Biochemist: Which surface of the target, a DUF3247 domain-containing protein from Xanthomonadaceae, does this nanobody cover?

Target: MSQTPPRIHVERAELDALERSIRLLDDEAIVQVTIADGTQVEGVVSARPALEVFRTADGAEGHNALLRLDDLEDPAVPHYVWVGEITAIDRIGSA

Starting nanobody: EVQLVESGGGVVQPGGSLRLSCVASRIIFSYDPMAWYRQTPGNQRDWLATIFADGSAYYADSVKGRFTVSRDNAKNTVYLQMNSLRPEDTALYYCRDPLGSYWGQGTLVTVSS

Backbone model:
């Protein structure tokens, strides 16, 4: 699991976009998310992701959130996705 | 709820170019990541390209080098510049963001001699 997100969202509108995506990621929801390169990841949302603060190289404050999806076949296998990388969220059920 | 409108499709000869547009309605999404897809009859939608607010972009191998995604935040618009078009690029083209639970109507691109 990376400690540094691939993107740090510093603009207010970017933070608003993260919050909009987080609102779709309810605890126990079963989702399929699509990320930057078109890859799709399925799983159960273990907990609604929380915004975290990160600093850019020039010291500006920004945000991202780490999503954990528990594998549908083996719940002991987590999948981690940065919310800022998500390009589509499809809810497919509830656990 | 974001409403996305695709436009710019049309009929073009092989080797030609088109520029597609994806415009949000009155809800601003210029800072959401955006992705382009296409669909031919009887097939699933294929991912083509993604662009992030910082301008970084990703492409499917099938279009890399021929298609370019860009954005104009002042116009709340994302573009797909398609060059060197081939008959197999004939499809209905869609854009999507993380909040869009509905596909739009799409914009039809036909590449034929």
């Amino acid at each position: 699991m990376s400690q540094t997100p691939p993107r740090i969202h510093v603009e207010r509108a970017e933070l608003d976009a993260l919050e909009r995506s987080i609102r779709l990621l309810d605890d126990e929801a079963i989702v399929q998310v699509t990320i930057a390169d078109g890859t799709q990841v399925e799983g159960v949302v273990s907990a609604r992701p929380a915004l975290e603060v990160f600093r850019t190289a020039d010291g500006a404050e920004g945000h991202n959130a780490l999503l954990r999806l528990d594998d549908l076949e083996d719940p002991a296998v987590p999948h981690y996705v940065w919310v800022g990388e998500i390009t589509a969220i499809d809810r497919i059920g509830s656990a | 709820e974001v409403q996305l409108v695709e436009s710019g499709g049309g009929v073009v000869q092989p080797g030609g170019s088109l520029r597609l547009s994806c415009v949000a309605s009155r809800i601003i999404f210029s800072y959401d990541p955006m992705a382009w897809y296409r669909q031919t009859p009887g097939n699933q939608r294929d991912w083509l390209a993604t662009i992030f607010a910082d301008g970084s972009a990703y492409y499917a191998d099938s279009v890399k080098g021929r298609f370019t995604v860009s954005r104009d935040n002042a116009k709340n618009t994302v573009y797909l510049q398609m060059n060197s078009l081939r008959p197999e690029d004939t499809a209905l083209y869609y854009c999507r963001d993380p909040l869009g639970s509905y596909w739009g109507q799409g914009t039809l691109v036909t590449v034929s001699s």

Structural biologist: It covers a helix running past the target's Glu14 and Arg20, a strand carrying Thr87 to Asp90, and loops bearing Arg7 and Ala36. Broadly, CDR1 and CDR3 meet the helix and strand, while CDR2 meets the loops. Numbering is sequential along each chain and follows no antibody scheme. All the structures and binding effects here come from prediction rather than measurement.

Biochemist: Each round edits the template, meaning the best design so far. What does D32L+F52Y do to the interaction?

Structural biologist: It is predicted to loosen it greatly. The binder's Asp32 forms a salt bridge with the target's Arg20, and its Phe52 rests against the target's Arg7, Ala36 and Glu85. The variant cannot be placed reliably, so its contacts offer no explanation. The starting design remains the template.

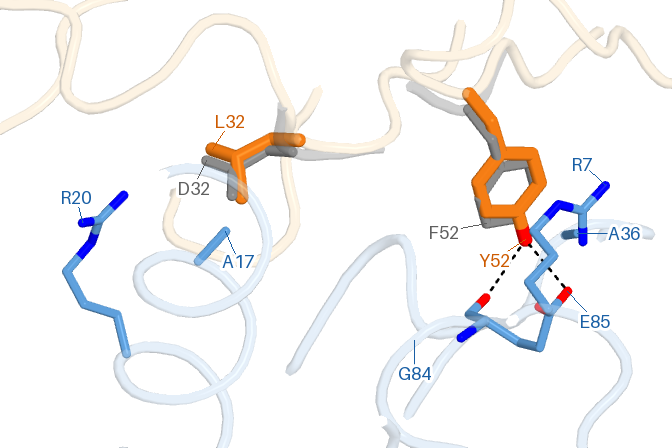
D32L+F52Y near target Arg7, Arg20, Ala36 and Glu85, with old side chains gray, new ones orange and target residues blue. The close-ups each come from a single predicted structure, whose polar contacts are dashed; the text follows the consensus of the predictions, so the two can differ.

Biochemist: Any binding benefit from F52M+A53S?

Structural biologist: Yes, a predicted benefit. The binder's Met52 keeps phenylalanine's target neighbours, Arg7, Ala36 and Glu85. Where its Ala53 only grazes the target's Glu14, serine sits against that residue and forms a hydrogen bond. A hydroxyl suits a carboxylate, and flexible methionine may fit more comfortably than a rigid ring. Either could contribute, and both enter the template.

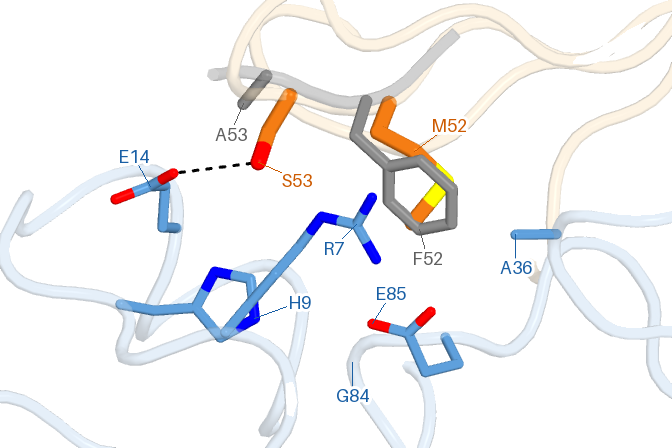
F52M+A53S beside target Arg7, Glu14, Ala36 and Glu85.

Biochemist: How does R96K+P98N alter the interaction?

Structural biologist: The modelled interaction is sharply diminished. The binder's Arg96 lies against the target's Ala88, hydrogen-bonds to the Ile89 backbone and pairs with Asp90. Lysine retains only a faint contact with Ala88, suggesting that charge cannot replace arginine's reach and geometry. The binder's Asn98 still meets the target's Thr87, though losing proline's rigidity may also matter. Neither edit is kept.

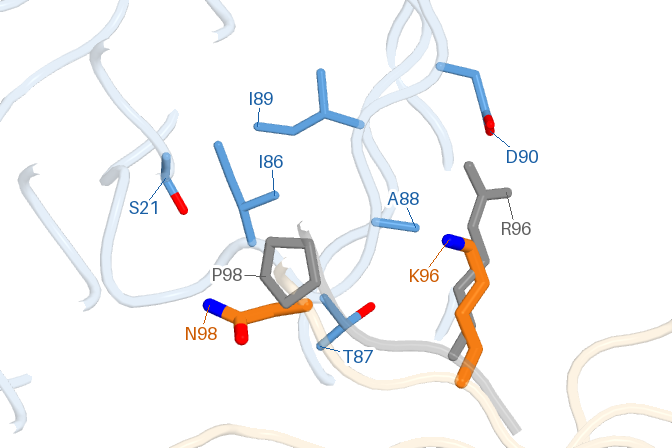
R96K+P98N along target Thr87, Ala88, Ile89 and Asp90.

Biochemist: Does P33V+D54E weaken or strengthen the grip?

Structural biologist: It weakens the predicted grip severely, so the template stands. The binder's Pro33 sits on the target's Thr87, and its Asp54 forms a salt bridge with the target's Arg7. Valine frees the backbone and glutamate lengthens the acid, but with no dependable arrangement for the variant, the cause is unresolved.

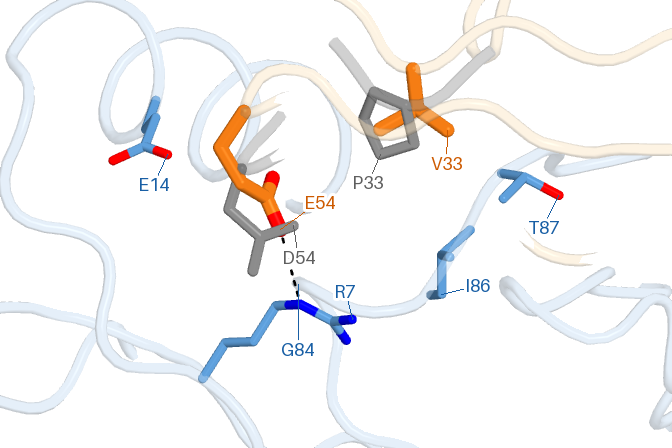
P33V+D54E with target Arg7, Glu14 and Thr87.

Biochemist: What does D32V+L99Y do to binding?

Structural biologist: It tightens the computed interaction. The binder's Leu99 contacts the target's Arg20, whereas tyrosine spreads across the target's Arg20, Ser21 and Leu24 and hydrogen-bonds to the Ala17 backbone. A broad ring with a polar tip plausibly suits this partly polar helix face.

The binder's Val32 gives up the salt bridge to target Arg20 and just brushes Ala17, so that bridge is dispensable here. Elsewhere, the binder's Pro98 gains a backbone-to-backbone hydrogen bond with target Ile89, while its Ser53 loses close packing with target Glu14. Both edits carry forward.

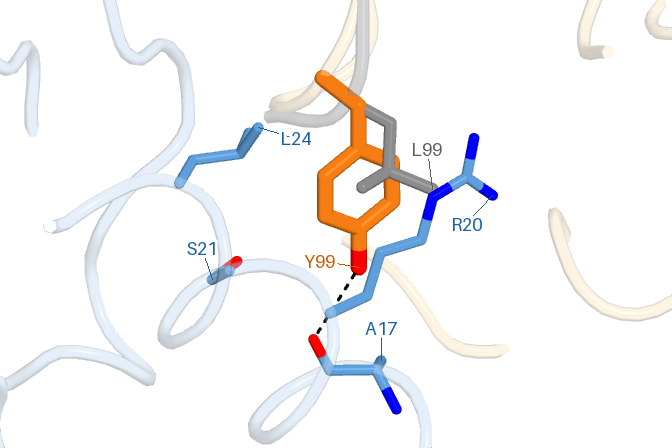
L99Y against target Ala17, Arg20, Ser21 and Leu24.

Biochemist: Is there any benefit from D54W+Y99D?

Structural biologist: None; the pair is a large predicted liability and is dropped. It removes both the acid that pairs with the target's Arg7 and the ring covering the target's helix. Either loss could be costly, but the variant has no trustworthy placement to show which.

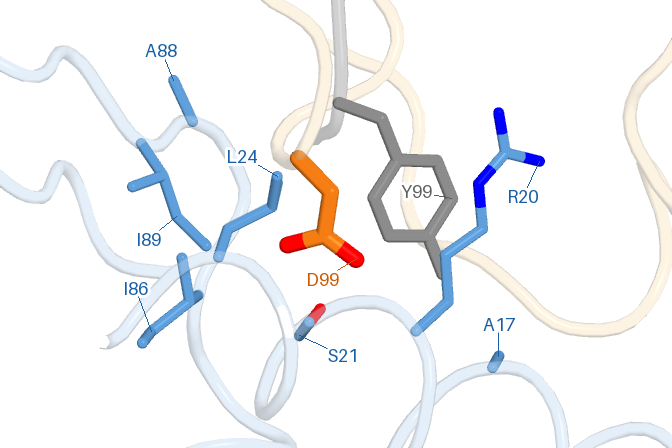
Y99D laid onto the template's pose, near target Ala17, Arg20, Ser21 and Leu24.

Biochemist: How does I28T+M52F change the interaction?

Structural biologist: It is diminished in the prediction. Neither isoleucine nor threonine at binder position 28 makes a consistent target contact. Phenylalanine at 52 meets the same target residues as methionine, but the binder's Tyr58 loses its contact with the target's Asp37. The stiffer ring may disturb nearby packing, although an indirect effect of I28T remains possible. The template is unchanged.

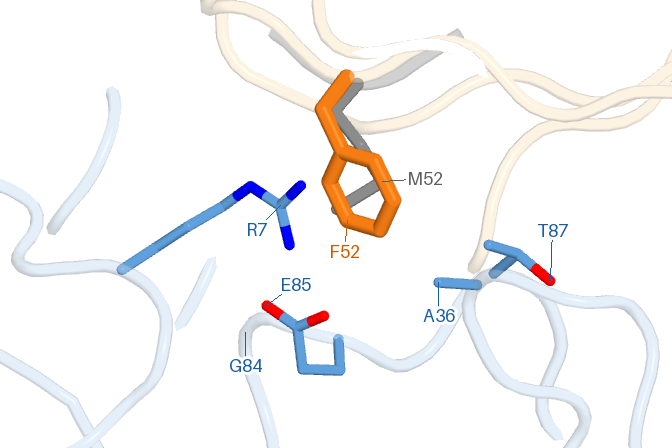
M52F among target Arg7, Ala36 and Glu85.

Biochemist: Is the grip stronger or weaker with P33K+R96V?

Structural biologist: It is expected to be much weaker, and no convincing complex emerges. Both edits face the target's strand. A long, charged lysine replaces the compact proline on target Thr87, and valine cannot reproduce arginine's salt bridge to target Asp90. Both are plausible causes, and neither edit stays.

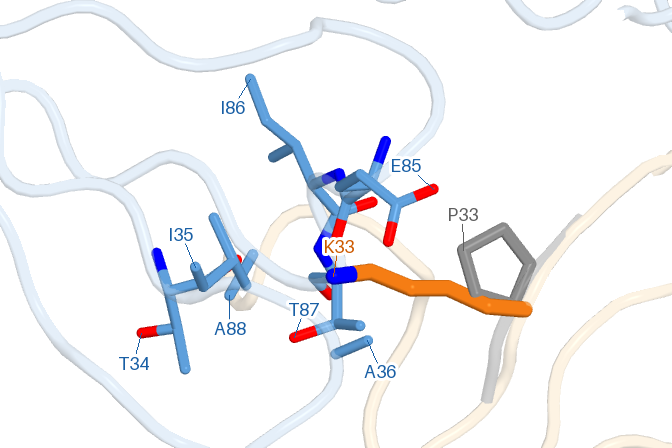
P33K laid onto the template's pose, beside target Ala36, Glu85 and Thr87.

Biochemist: What happens to the interaction with D97N+Y99V?

Structural biologist: It loosens markedly in the model, and the binder shifts position. In the template, Asp97 only skims the target's Thr87 while Tyr99 covers the helix; neither replacement holds a steady contact. The binder's Ser53 and Pro98 also lose their hydrogen bonds to the target's Glu14 and Ile89. This suggests that the edited stretch of CDR3 helps seat the whole binder. The template stays.

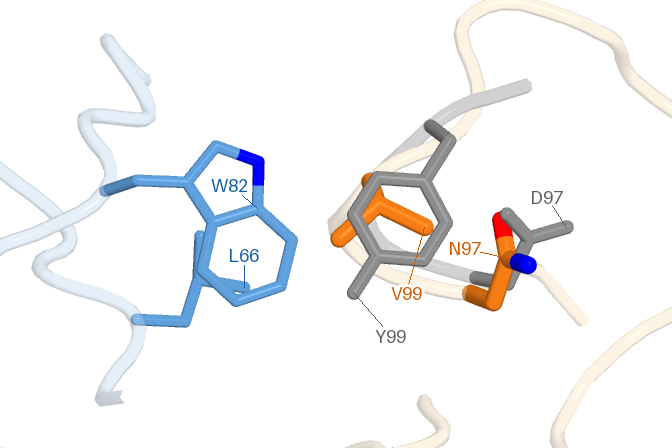
D97N+Y99V with target Leu66 and Trp82, the old binder laid onto the new pose.

Biochemist: Does S56G+Y99S bring any benefit?

Structural biologist: No, it is a heavy computed liability and is set aside. Binder position 56 makes only glancing contact with the target's Arg7, as either serine or glycine. Serine at 99 still meets the target's Arg20 but loses Ser21, Leu24 and the hydrogen bond to Ala17. Reduced helix coverage is the likelier explanation, though glycine could also make CDR2 floppier.

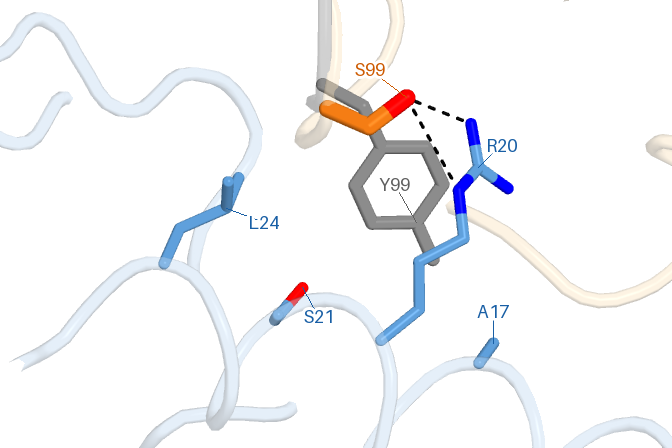
Y99S beside target Ala17, Arg20, Ser21 and Leu24.

Biochemist: How does S53W+Y99V affect the interaction?

Structural biologist: The predicted interaction is greatly diminished, with no reliable binding geometry. Tryptophan may be too bulky where the binder's Ser53 bonds to the target's Glu14, and valine is probably too short to span the helix as tyrosine does. Neither edit carries forward.

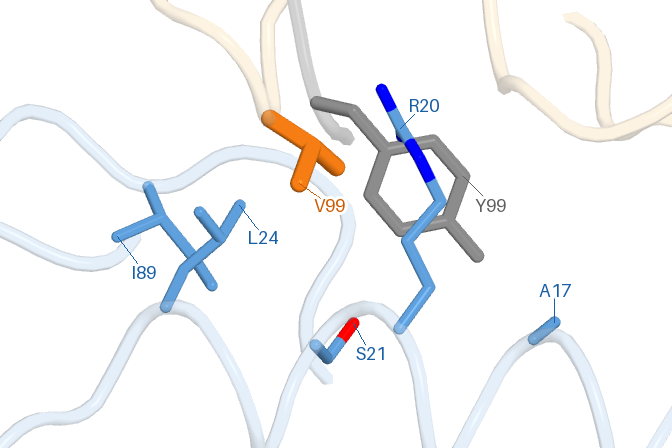
Y99V near target Ala17, Arg20, Ser21 and Leu24.

Biochemist: Does S53Y+D54A strengthen or weaken the hold?

Structural biologist: It weakens the modelled hold substantially, leaving the template as it is. The edits replace two small polar binder residues, the serine bonded to target Glu14 and the aspartate paired with target Arg7. Alanine cannot form that salt bridge, and tyrosine carries its hydroxyl much farther out. These are inferred costs, since the variant's placement is uncertain.

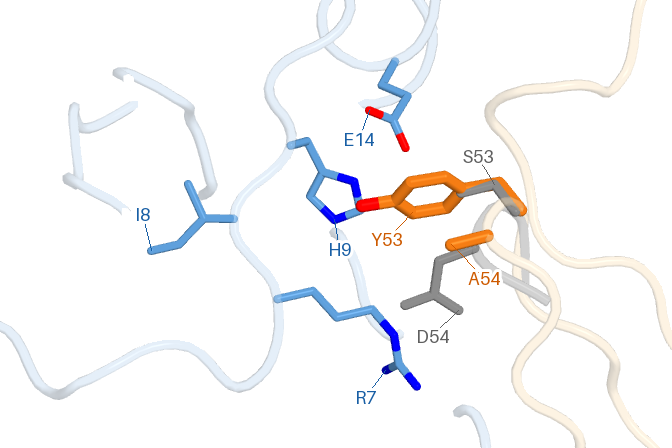
S53Y+D54A laid onto the template's pose, with target Arg7, His9 and Glu14.

Biochemist: What does T50M+S56L do to the interaction?

Structural biologist: It is computed to loosen it a great deal. The binder's Thr50 nestles against the target's Ala36 and hydrogen-bonds to its backbone, while the binder's Ser56 lightly touches target Arg7. Larger, greasy side chains remove both hydroxyls and may crowd these loops, though no credible complex is available to confirm it. Both edits are discarded.

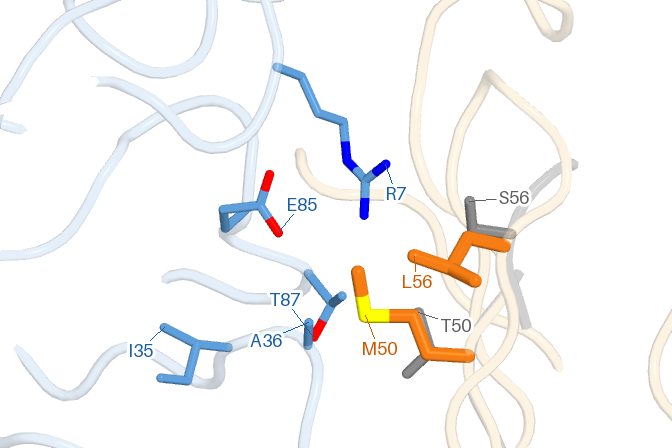
T50M+S56L near target Arg7, Ala36 and Glu85.

Biochemist: Any gain from M52Y+Y99L?

Structural biologist: None; it is a major predicted liability, without a well-defined pose, and the template holds. Leucine at binder position 99 lacks the ring and hydroxyl that engage the helix. Tyrosine at 52 may fit poorly where methionine lies among the target's Arg7, Ala36 and Glu85. That agrees with the first round, but neither round isolates it.

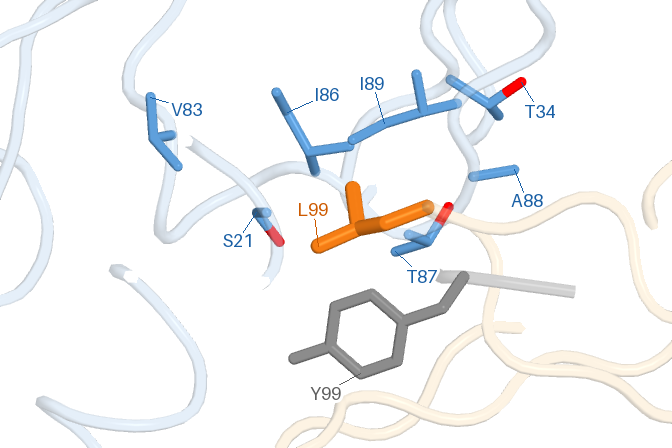
Y99L laid onto the template's pose, with target Ser21, Ile86, Thr87 and Ile89.

Biochemist: How does M52T+P98L alter binding?

Structural biologist: Predicted binding is strongly diminished, so neither edit is retained. Threonine may be too short to fill methionine's place by the target's Arg7. The binder's Pro98 rests on target Thr87 and bonds through its backbone to target Ile89, and leucine could relax the loop shape behind those contacts. The variant's pose is too uncertain to settle this.

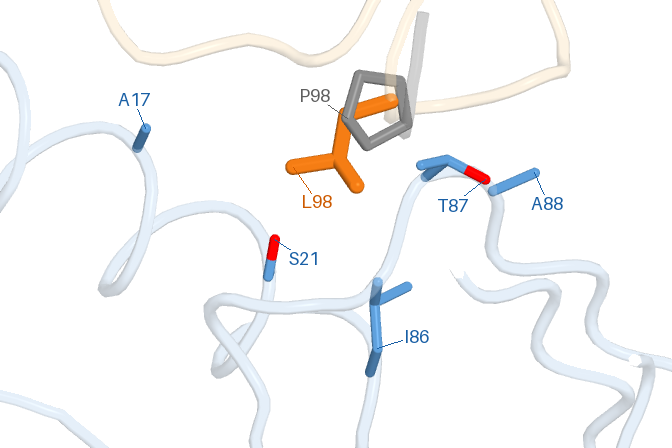
P98L near target Ile86, Thr87 and Ala88.

Biochemist: Does Y31G+Y99W weaken or strengthen the grip?

Structural biologist: It strengthens the predicted grip greatly. The binder's Trp99 lies across the target's Ala17, Arg20, Ser21 and Leu24, exchanging tyrosine's hydrogen bond to the Ala17 backbone for one to Ser21. Indole offers a wider surface and an NH donor, which seems well matched to this helix.

The binder's Tyr31 leans on the target's Ala13 and Glu14, whereas glycine merely brushes those and Ala17. Meanwhile, the binder's Ser53 regains close packing with target Glu14. Removing the ring may let the loops settle, so the credit cannot be divided. Both edits join the template.

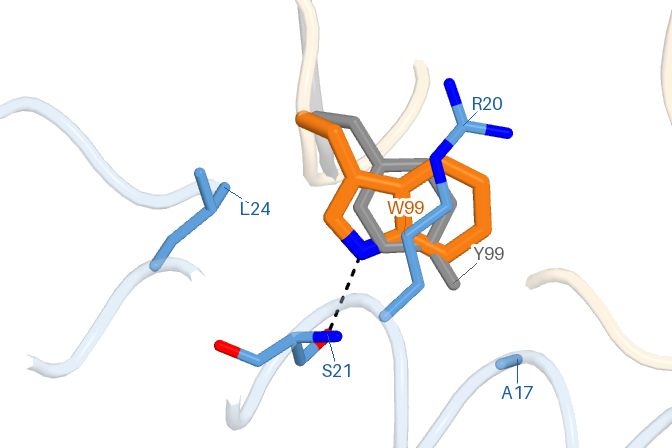
Y99W against target Ala17, Arg20, Ser21 and Leu24.

Biochemist: What does Y58R+D97K do to the interaction?

Structural biologist: It loosens it drastically in the prediction, and the edits are dropped. The binder's Tyr58 hydrogen-bonds to the target's Arg7 and lies against Ala36 and Asp37. Arginine there could repel target Arg7, while reversing the charge of binder Asp97, which hardly contacts target Thr87, could disturb CDR3. With no secure placement, both explanations are tentative.

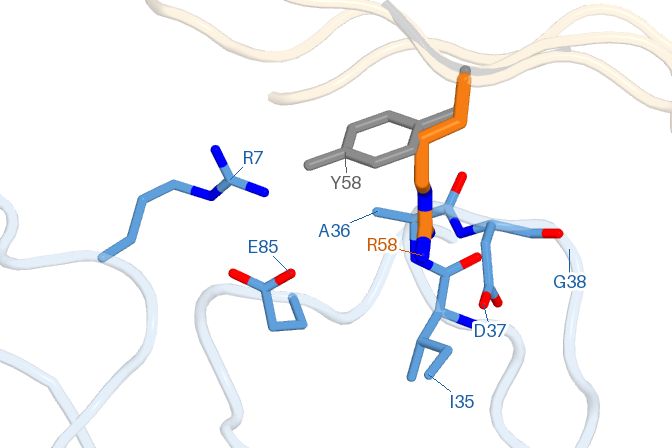
Y58R laid onto the template's pose, near target Arg7, Ala36 and Asp37.

Biochemist: Which design is best overall?

Structural biologist: The one carrying Y31G+D32V+F52M+A53S+L99W relative to the start. It is predicted to bind far better than the starting nanobody, and its interface is modelled with confidence.

Final nanobody: EVQLVESGGGVVQPGGSLRLSCVASRIIFSGVPMAWYRQTPGNQRDWLATIMSDGSAYYADSVKGRFTVSRDNAKNTVYLQMNSLRPEDTALYYCRDPWGSYWGQGTLVTVSS

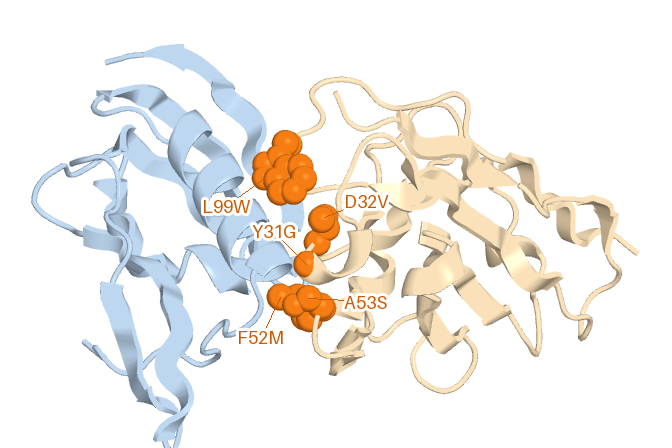
The whole final complex, with the target pale blue, the binder pale orange and side chains that differ from the start as orange spheres.

Biochemist: What does this target want from a binder?

Structural biologist: The predictions favor a large aromatic with a hydrogen-bond donor at binder position 99, covering the target's helix from Ala17 to Leu24. Along the strand, they favor the binder's Pro33 and Pro98 on target Thr87, and its Arg96 reaching target Asp90.

In CDR2, they favor flexible Met52 surrounded by specific polar partners: Thr50 for the target's Ala36 backbone, Ser53 for its Glu14, and Asp54, Ser56 and Tyr58 for its Arg7. The binder's framework Trp47 adds contact with target Asp37 and Gly38, while binder positions 31 and 32 can do without their original ring and charge.

Because every edit comes paired, these preferences are inferences. The predictions argue against small or acidic residues at binder position 99, bulk at 50 or 53, tyrosine at 52, replacing either interface proline, and disturbing the partners of the target's Arg7 and Asp90.